# Charge and Grease on a Helical Histone Surface

A binder for this surface has to solve two problems at once. The target's helices present a nonpolar strip of leucine, isoleucine, valine and alanine, which rewards close, greasy packing. Acids and arginines border that strip, and each wants an opposite charge or at least no matching one. A side chain that suits the strip can be wrong a single helical turn away.

The target is histone H3/H4 from Streptosporangiaceae, and the chain shown may be one domain of it. The binder is a 64-residue minibinder. Every structure and every shift in binding described here is a structure prediction model's judgment of the interface, not a laboratory measurement.

Target sequence: MRSDLVRAAELIVSSSRLKELQECSALLRKTRQRAEEIVTHAKRVLADAEREGDVERIMTCASQYEQARAAYCRVVNAYITLCRRINQERQELLRDCQEQPDGLVSGHA

Starting binder sequence: MSLRELKRRLRRSGSPEAEALLGALEVFRGEPPITEAFMRYVERNPGASDVRYLRAFLRIVEAA

The predicted pose of the binder on its target:
């Protein structure tokens, strides 16, 4: 019982951390969408400046477009890396359940 | 802790959570109320982990 309680507590803590990471991954969707909207807007503004031939405005808009692209890429790369971390945590949790099933966690996969 | 100091800590950490938060802060740079609300959370929770900071920021974004 005491060993089962310690084991259960450890699995609860690991599961809680995994759920926290999964929530962050899901919530990042809005940030990704916003970053994409900013890139799309910046590209449109740059295209307008290019059509008008305003050299100073073209340079400013190009810089803003590159900044928007960099932010989008950072968010996408972070999302991918976070998903890899979630998979690693899930596999570690699954392995811990399989290696020491004490009946309390029997049947978890 | 200032935003600049927080970003420095996040860069040193290098965790996926830290990188995600740095990216999110960049995306919402043009919406100061979001960053301001987040920094109030940081001031109340100076010892919180990267994932806690990330979740807090993203929840603020979701509520906005």
């Amino acid at each position: 019982m005491r060993s089962d309680l310690v084991r259960a507590a450890e699995l609860i803590v690991s599961s809680s951390r995994l759920k926290e990471l999964q929530e962050c991954s899901a919530l990042l969707r809005k940030t990704r969408q916003r970053a994409e909207e900013i890139v799309t807007h910046a590209k449109r503004v740059l295209a307008d400046a290019e059509r008008e031939g305003d050299v100073e405005r073209i340079m400013t808009c190009a810089s803003q477009y590159e900044q928007a692209r960099a932010a989008y890429c950072r968010v996408v790369n972070a999302y991918i890396t976070l998903c890899r971390r979630i998979n690693q945590e899930r596999q570690e949790l699954l392995r811990d359940c399989q290696e020491q099933p004490d009946g309390l966690v029997s049947g978890h996969a | 802790m200032s935003l600049r100091e927080l970003k420095r800590r996040l860069r040193r950490s290098g965790s996926p959570e830290a990188e995600a938060l740095l990216g999110a802060l960049e995306v919402f740079r043009g919406e100061p109320p979001i960053t301001e609300a987040f920094m109030r959370y940081v001031e109340r929770n100076p010892g919180a982990s990267d994932v806690r900071y990330l979740r807090a920021f993203l929840r603020i974004v979701e509520a906005a």

In the starting design, two binder helices carry most of the contact. On helix 2, P16 lies on target T81 and L82, E19 and E26 pair with target R74, and V27 and F28 cover target T31 and R34. On helix 4, V51, R52 and R55 gather around target E20, while L54 and L58 cover target C24, with L58 also reaching L27 and L28.

## The acids of helix 2 near R74

The first design makes two replacements, E19→D and E26→D. Both glutamates form salt bridges with target R74, and E26 also packs against it. By the model, this design is less likely to bind, so the starting design remains the working design. D26 keeps its salt bridge but loses the packing, and D19 makes only marginal contact with R74 and A78. Aspartate is shorter than glutamate, so reduced reach is a plausible reason, though the pair cannot be separated.

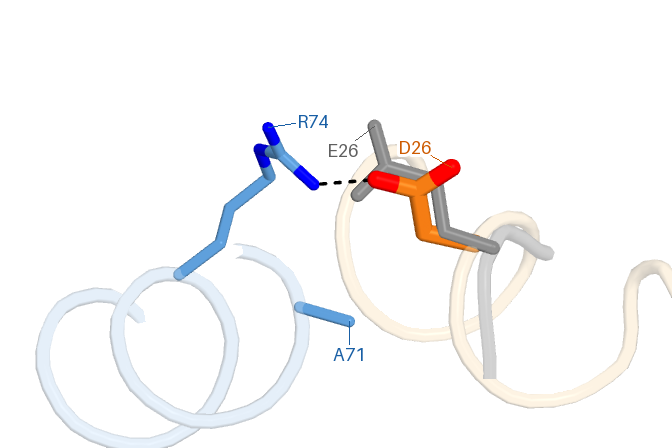
Close-up of E26→D with target residues A71 and R74, the old side chain in gray, the new one in orange and the target in blue. Dashes in these pictures mark polar contacts in a single prediction; the discussion ignores those that don't recur across predictions.

## Both helices against the strip and its charged rim

The next design carries V27→W and E31→Q. V27 packs against target T31, R34 and A35, and E31, in the loop after helix 2, forms a salt bridge with target R34. The calculation strongly disfavors the pair, and the working design stands. The model does not settle on a placement, so no new contacts can be read. Tryptophan is far larger than valine and may not fit the space at position 27.

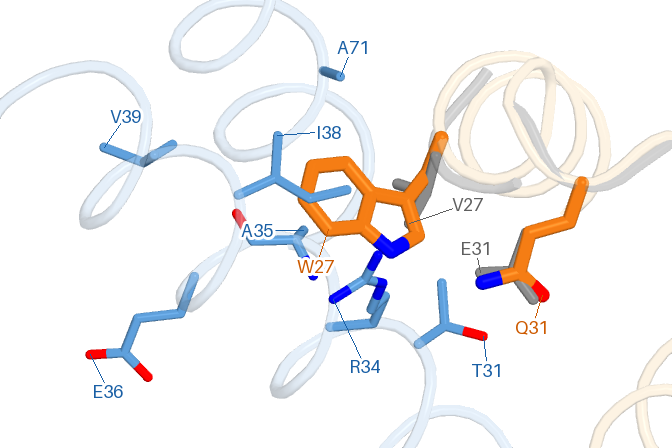
V27→W and E31→Q laid onto the earlier design's pose, near target residues T31, R34, A35, E36, I38, V39 and A71.

On helix 4, V51→K and E62→K are tried together. V51 packs on target E20, and E62 lies against target L27 and K30. This design is much less likely to bind, by the model, and is not kept. Again the binder has no reliable predicted position. K62 would put a positive charge near the target's own K30, which is a likely part of the problem.

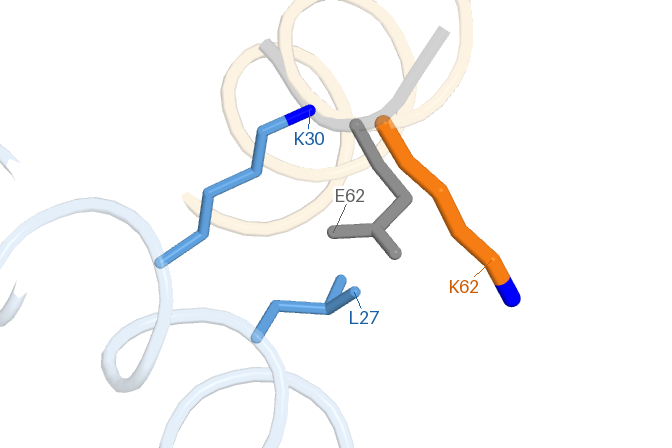
E62→K laid onto the earlier design's pose, near target residues L27 and K30.

R55→E and R59→F change two arginines on helix 4. R55 packs on target E20, E23 and C24 and forms salt bridges with both glutamates; R59 pairs with E23. The outcome is a large predicted loss, and the working design is unchanged. The binder shifts to a different pose, in which E55 sits near target E36 and F59 finds no lasting partner. Acid facing acid probably counts against this arrangement.

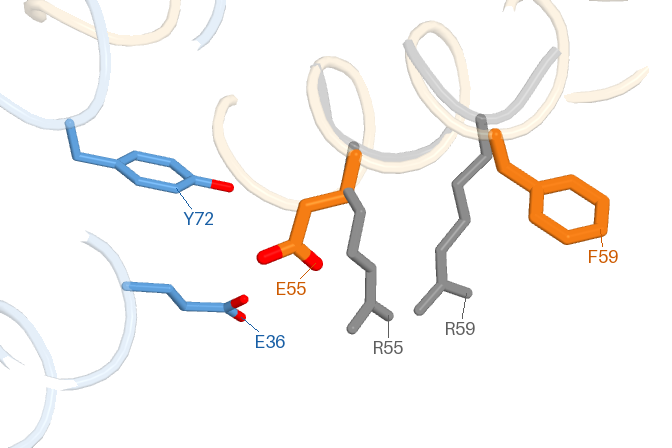
Close-up of R55→E and R59→F near target residues E36 and Y72, with the old binder laid onto the new pose.

At the start of helix 2, a design combines P16→E with A20→M. P16 packs on target T81 and L82, and A20 only grazes L28 and A78. Strongly disfavored by the calculation, the design is set aside. Its predicted placement is too uncertain to assign contacts. One possible reason is that E16 brings a charge to a spot where proline offered a nonpolar surface to L82.

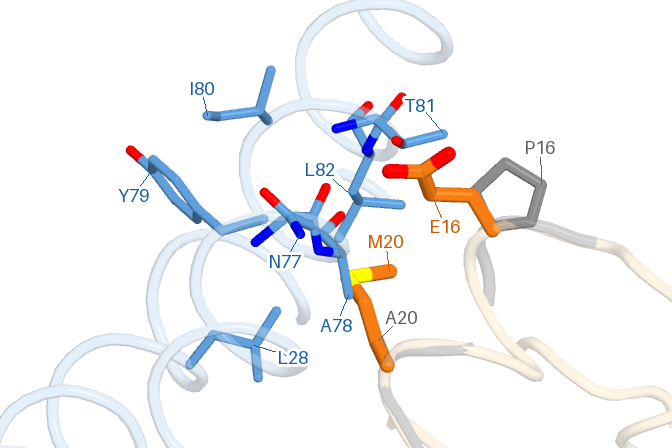
P16→E and A20→M laid onto the earlier design's pose, near target residues L28, N77, A78, Y79, I80, T81 and L82.

E19→Q and V27→H come next. E19 holds its salt bridge with target R74, and V27 its packing on T31, R34 and A35. Binding is predicted to be far less likely, and the working design does not change. No dependable contacts emerge for either new residue. Histidine is more polar than valine, which may suit the nonpolar side of this site poorly, but the pairing hides how much each replacement matters.

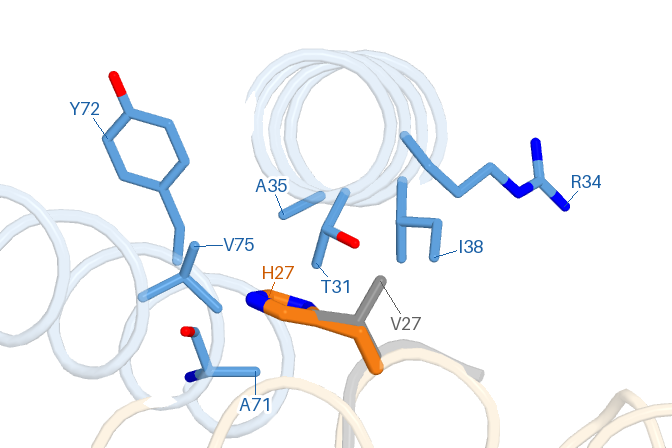
V27→H laid onto the earlier design's pose, near target residues T31, R34, A35, I38, A71, Y72 and V75.

## Positions 28 and 51

One replacement on each helix makes the next design: F28→Y and V51→L. F28 packs on target T31 and R34, and V51 on E20. The calculation favors this design, which becomes the working design. Y28 keeps both of F28's contacts, while L51 stays on E20 and adds L21. The larger nonpolar side chain at 51 may help by covering more of L21, although the tyrosine's share remains unknown.

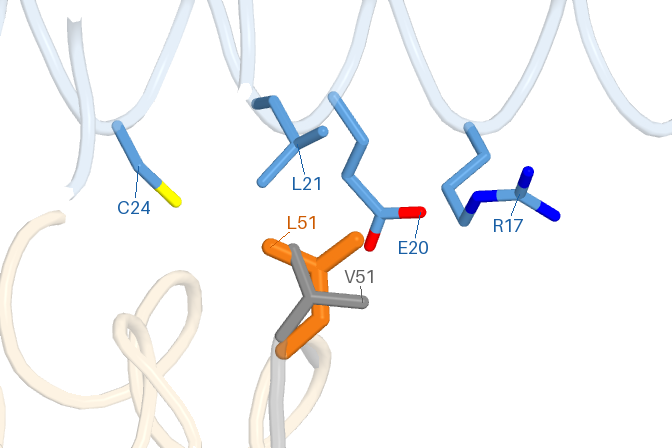
Close-up of V51→L near target residues R17, E20, L21 and C24.

The same two positions change again, with Y28→L and L51→I. Y28 rests on target T31 and R34, and L51 on E20 and L21. By the model, binding becomes much less likely, so Y28 and L51 stay. I51 preserves both of its contacts, but L28 has only a slight touch on T31. V27 gains A71, and R55 loses its salt bridge with E23. The loss of an aromatic ring beside R34 is the likelier cause.

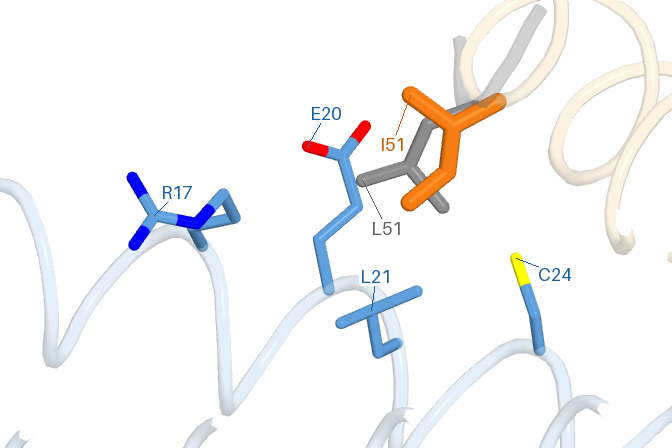
Close-up of L51→I near target residues R17, E20, L21 and C24.

## Positions 19 and 23, with the arginines of helix 4

G23→W is paired with R52→Y. G23 has slight contact with target R74 and V75, while R52 both packs on E20 and forms a salt bridge with it. The model sees no clear change, and the working design is retained. W23 packs on A71, R74 and V75. Y52 still packs on E20 but without the salt bridge, and R55 loses its own with E23. Added packing may be offsetting lost charge pairing.

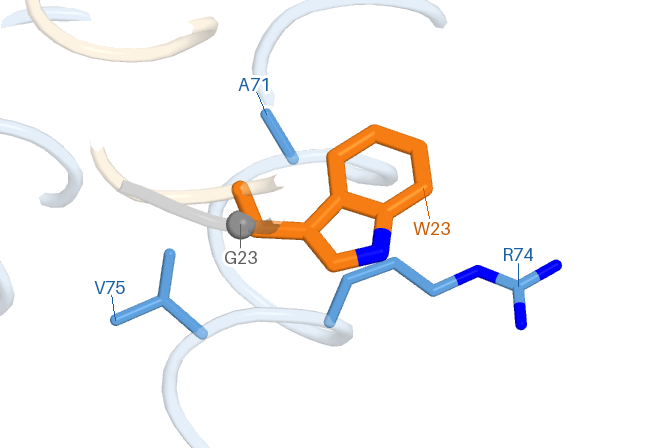
Close-up of G23→W near target residues A71, R74 and V75.

Position 23 changes again, now to alanine, in a design with E19→R and G23→A. E19 has its salt bridge with target R74, and G23 its light touch on R74 and V75. This version is more likely to bind, by the model, and becomes the working design. A23 now packs on R74 and V75, while R19 merely brushes A78 and T81. The small nonpolar gain at 23 may contribute, but the contacts do not show how the two replacements share the benefit.

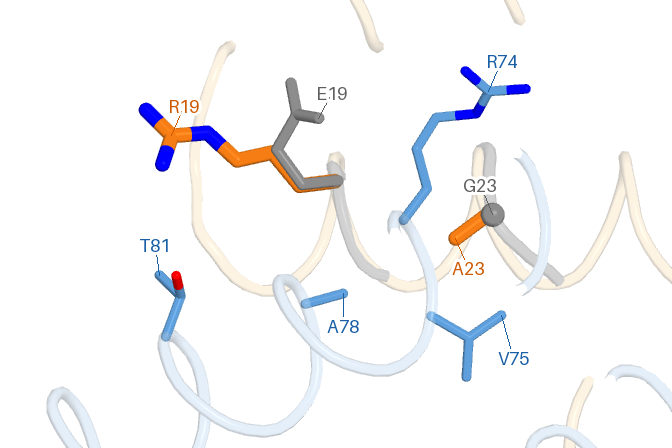
Close-up of G23→A and E19→R near target residues R74, V75, A78 and T81.

R19→I and R59→H follow. R19 has little hold on target A78 and T81, and R59 forms a salt bridge with E23. The calculation barely distinguishes this design from the working one, which stays in place. I19 packs on A78, and H59 has a hydrogen bond to E23 and packs on L27. These contacts may make up for the lost salt bridge.

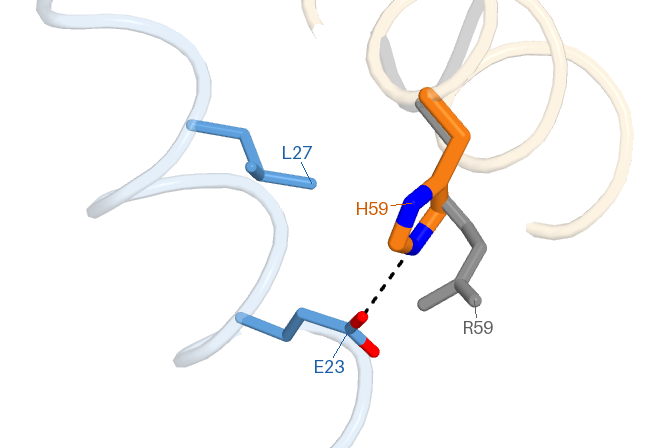
Close-up of R59→H near target residues E23 and L27.

## The leucines and arginines of helix 4

R29→Q in the loop joins L58→D on helix 4. R29 only brushes target Q67, whereas L58 packs on C24, L27 and L28. The design is heavily disfavored by the calculation and goes no further. D58 keeps only L27, and Q29 has no stable contact. A20, L54 and F57 gain leucine contacts, but E17 loses a salt bridge with R85, R52 loses one with E20, and L51 leaves L21. An acid among leucines is a likely weakness.

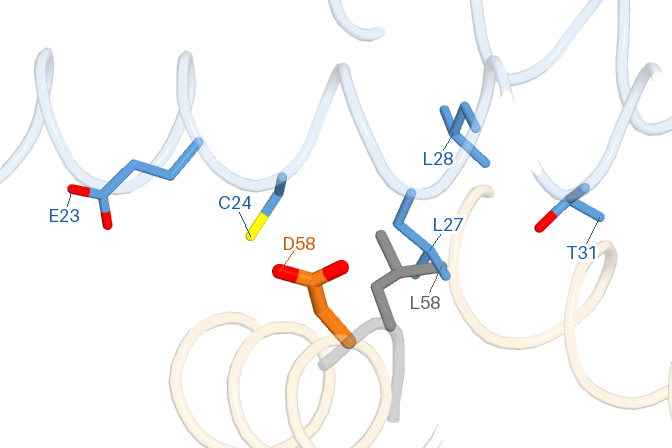
Close-up of L58→D near target residues E23, C24, L27, L28 and T31.

The neighboring positions change in a design with L54→V and R55→L. L54 packs on target C24; R55 packs on E20, E23 and C24 and forms salt bridges with both acids. Predicted binding is essentially level, so the working design is kept. V54 has a weaker touch on C24, and L55 packs on E23 alone. The contacts do not explain why so little is lost, but unlike glutamate at 55, leucine adds no negative charge.

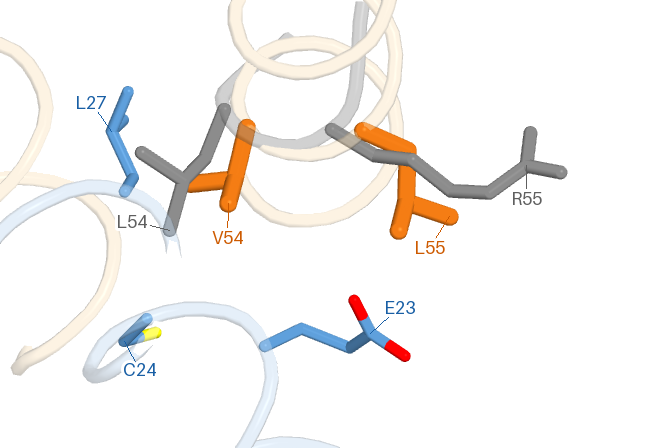
Close-up of R55→L and L54→V near target residues E23, C24 and L27, with the old binder laid onto the new pose.

Y28→H and R55→G span both helices. Y28 packs on target T31 and R34, and R55 has the packing and salt bridges just described. The model again finds little to choose between the designs, and the working design remains. H28 keeps both contacts and adds a hydrogen bond to T31, while G55 barely meets E20 and C24. R59 switches its salt bridge from E23 to E20, R52 loses its own, and A20 replaces P16 on L82. Histidine's aromatic ring may help preserve the contact at 28.

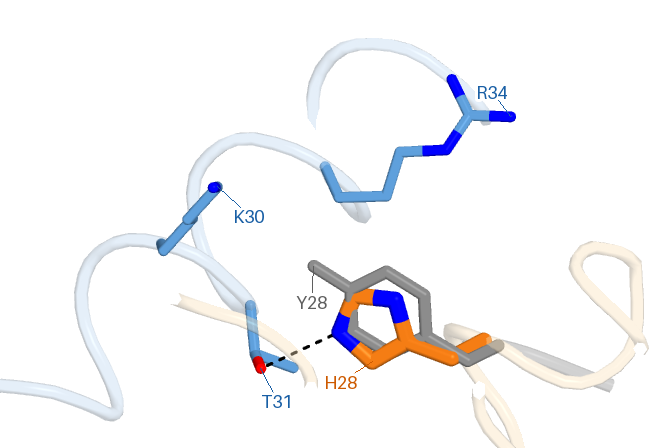
Close-up of Y28→H near target residues K30, T31 and R34.

## The nonpolar core of both helices

V27→H is tried once more, this time with L58→I. V27 packs on target T31, R34 and A35, and L58 on C24, L27 and L28. Binding is much less likely, by the model, and both original residues remain. The whole pose changes: H27 packs on T81, its backbone hydrogen-bonds to R84, and I58 packs on R32, V76 and I80. Histidine's polarity may again be unsuitable at 27, but a role for isoleucine cannot be excluded.

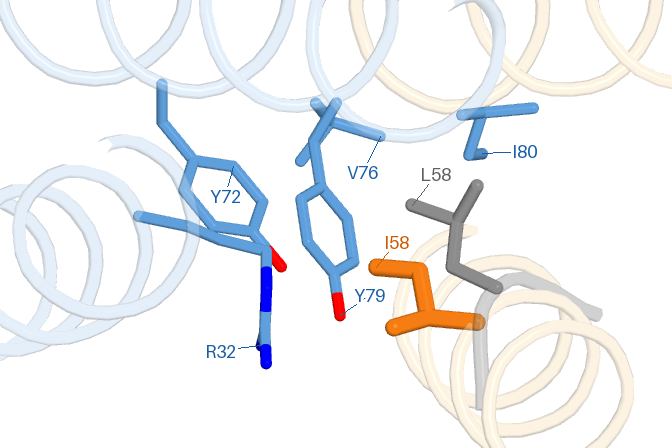
Close-up of L58→I near target residues R32, Y72, V76, Y79 and I80, with the old binder laid onto the new pose.

Two neighbors on helix 2 change in V27→L and Y28→N. V27 touches target T31, R34 and A35, and Y28 touches T31 and R34. The calculation disfavors the design by a wide margin, leaving the working design as it was. L27 trades R34 for I38, N28 has a hydrogen bond to R34 but no packing, and P16 loses L82. Asparagine lacks the aromatic surface of tyrosine, a probable part of the loss.

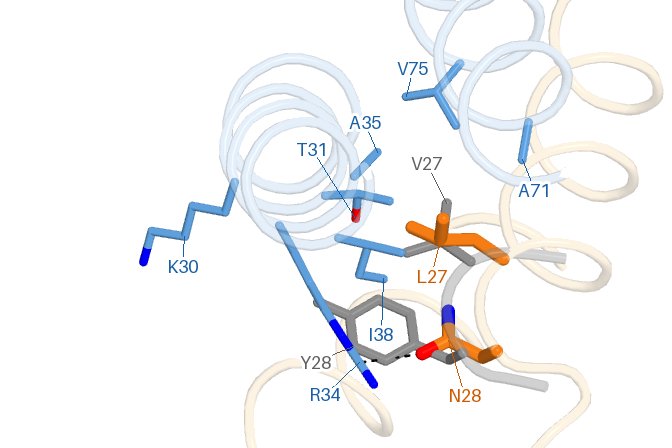
Close-up of V27→L and Y28→N near target residues K30, T31, R34, A35, I38, A71 and V75.

A24→F accompanies Y28→A. A24 has faint contact with target T31, and Y28 packs on T31 and R34. Predicted binding falls sharply, and neither replacement is kept. The model cannot place this binder reliably, so its contacts remain unknown. Alanine removes the aromatic ring at 28, while the larger F24 may also disturb the fit.

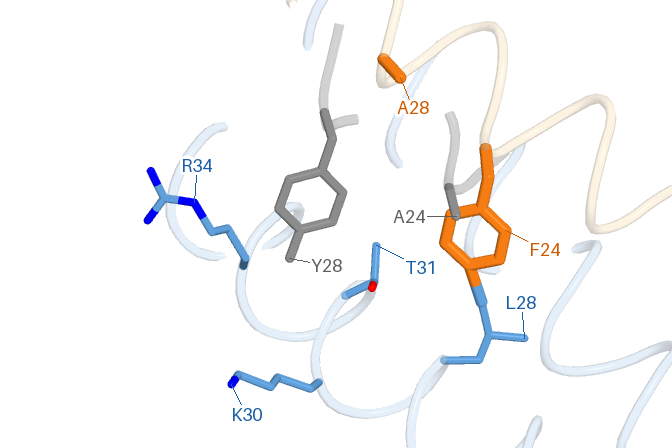
Close-up of A24→F and Y28→A near target residues L28, K30, T31 and R34.

V27→F and Y28→F give the helix two adjacent phenylalanines. V27 packs on target T31, R34 and A35, and Y28 on T31 and R34. This too is far less likely to bind, by the model, and the working design holds. F28 keeps both contacts, but F27 moves to A35, I38, A71 and V75. L51 gains C24 and the backbone of V61 hydrogen-bonds to R34, while P16 loses L82 and E62 loses L27. The bulk of F27 is a likely cause, since F28 keeps its contacts.

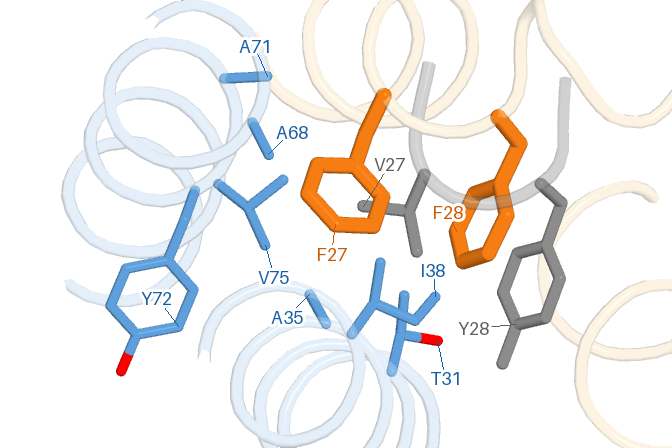
Close-up of V27→F and Y28→F near target residues T31, A35, I38, A68, A71, Y72 and V75.

## The complete interface

The best design overall is the one that introduced R19 and A23, built on the earlier Y28 and L51. The model considers it far more likely to bind than the starting design and is confident in its predicted interface.

Final binder sequence: MSLRELKRRLRRSGSPEARALLAALEVYRGEPPITEAFMRYVERNPGASDLRYLRAFLRIVEAA

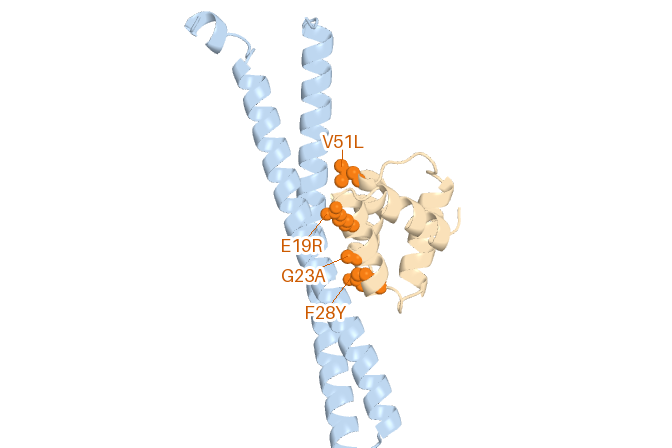
The whole final complex, with the target in pale blue, the binder in pale orange and the side chains that differ from the start shown as orange spheres.

## What this target wants from a binder

The predictions favor a compact nonpolar center flanked by matched charges. At binder position 27, valine is preferred beside target T31, R34 and A35; tryptophan, phenylalanine, leucine and histidine all appear in strongly disfavored designs, though always with a partner replacement. At 28, an aromatic side chain over T31 and R34 looks best. Tyrosine is in the final design and histidine is tolerated in one pairing, while leucine, asparagine and alanine accompany large losses.

On helix 4, leucine at 51 suits E20 and L21, and leucine at 58 suits C24, L27 and L28. Aspartate at 58 is a poor prospect, and isoleucine there is doubtful. Arginine at 55 matches E20 and E23, but leucine and glycine can stand in without clear loss in the pairs tried, so its salt bridges seem helpful rather than essential. Glutamate there is best avoided. Arginines at 52 and 59 also answer these acids, with tyrosine and histidine as respective possibilities.

Near R74 and V75, a small alanine at 23 is favored, and tryptophan is tolerated. Position 19 appears flexible, since arginine and isoleucine both occur in designs that hold up. The predictions also support keeping P16 against T81 and L82, glutamate at 26 near R74 and A71, and E31 opposite R34. Lysine at 62, close to K30, is a risk. Because the replacements were made in pairs, these preferences are best treated as starting points for single-residue tests.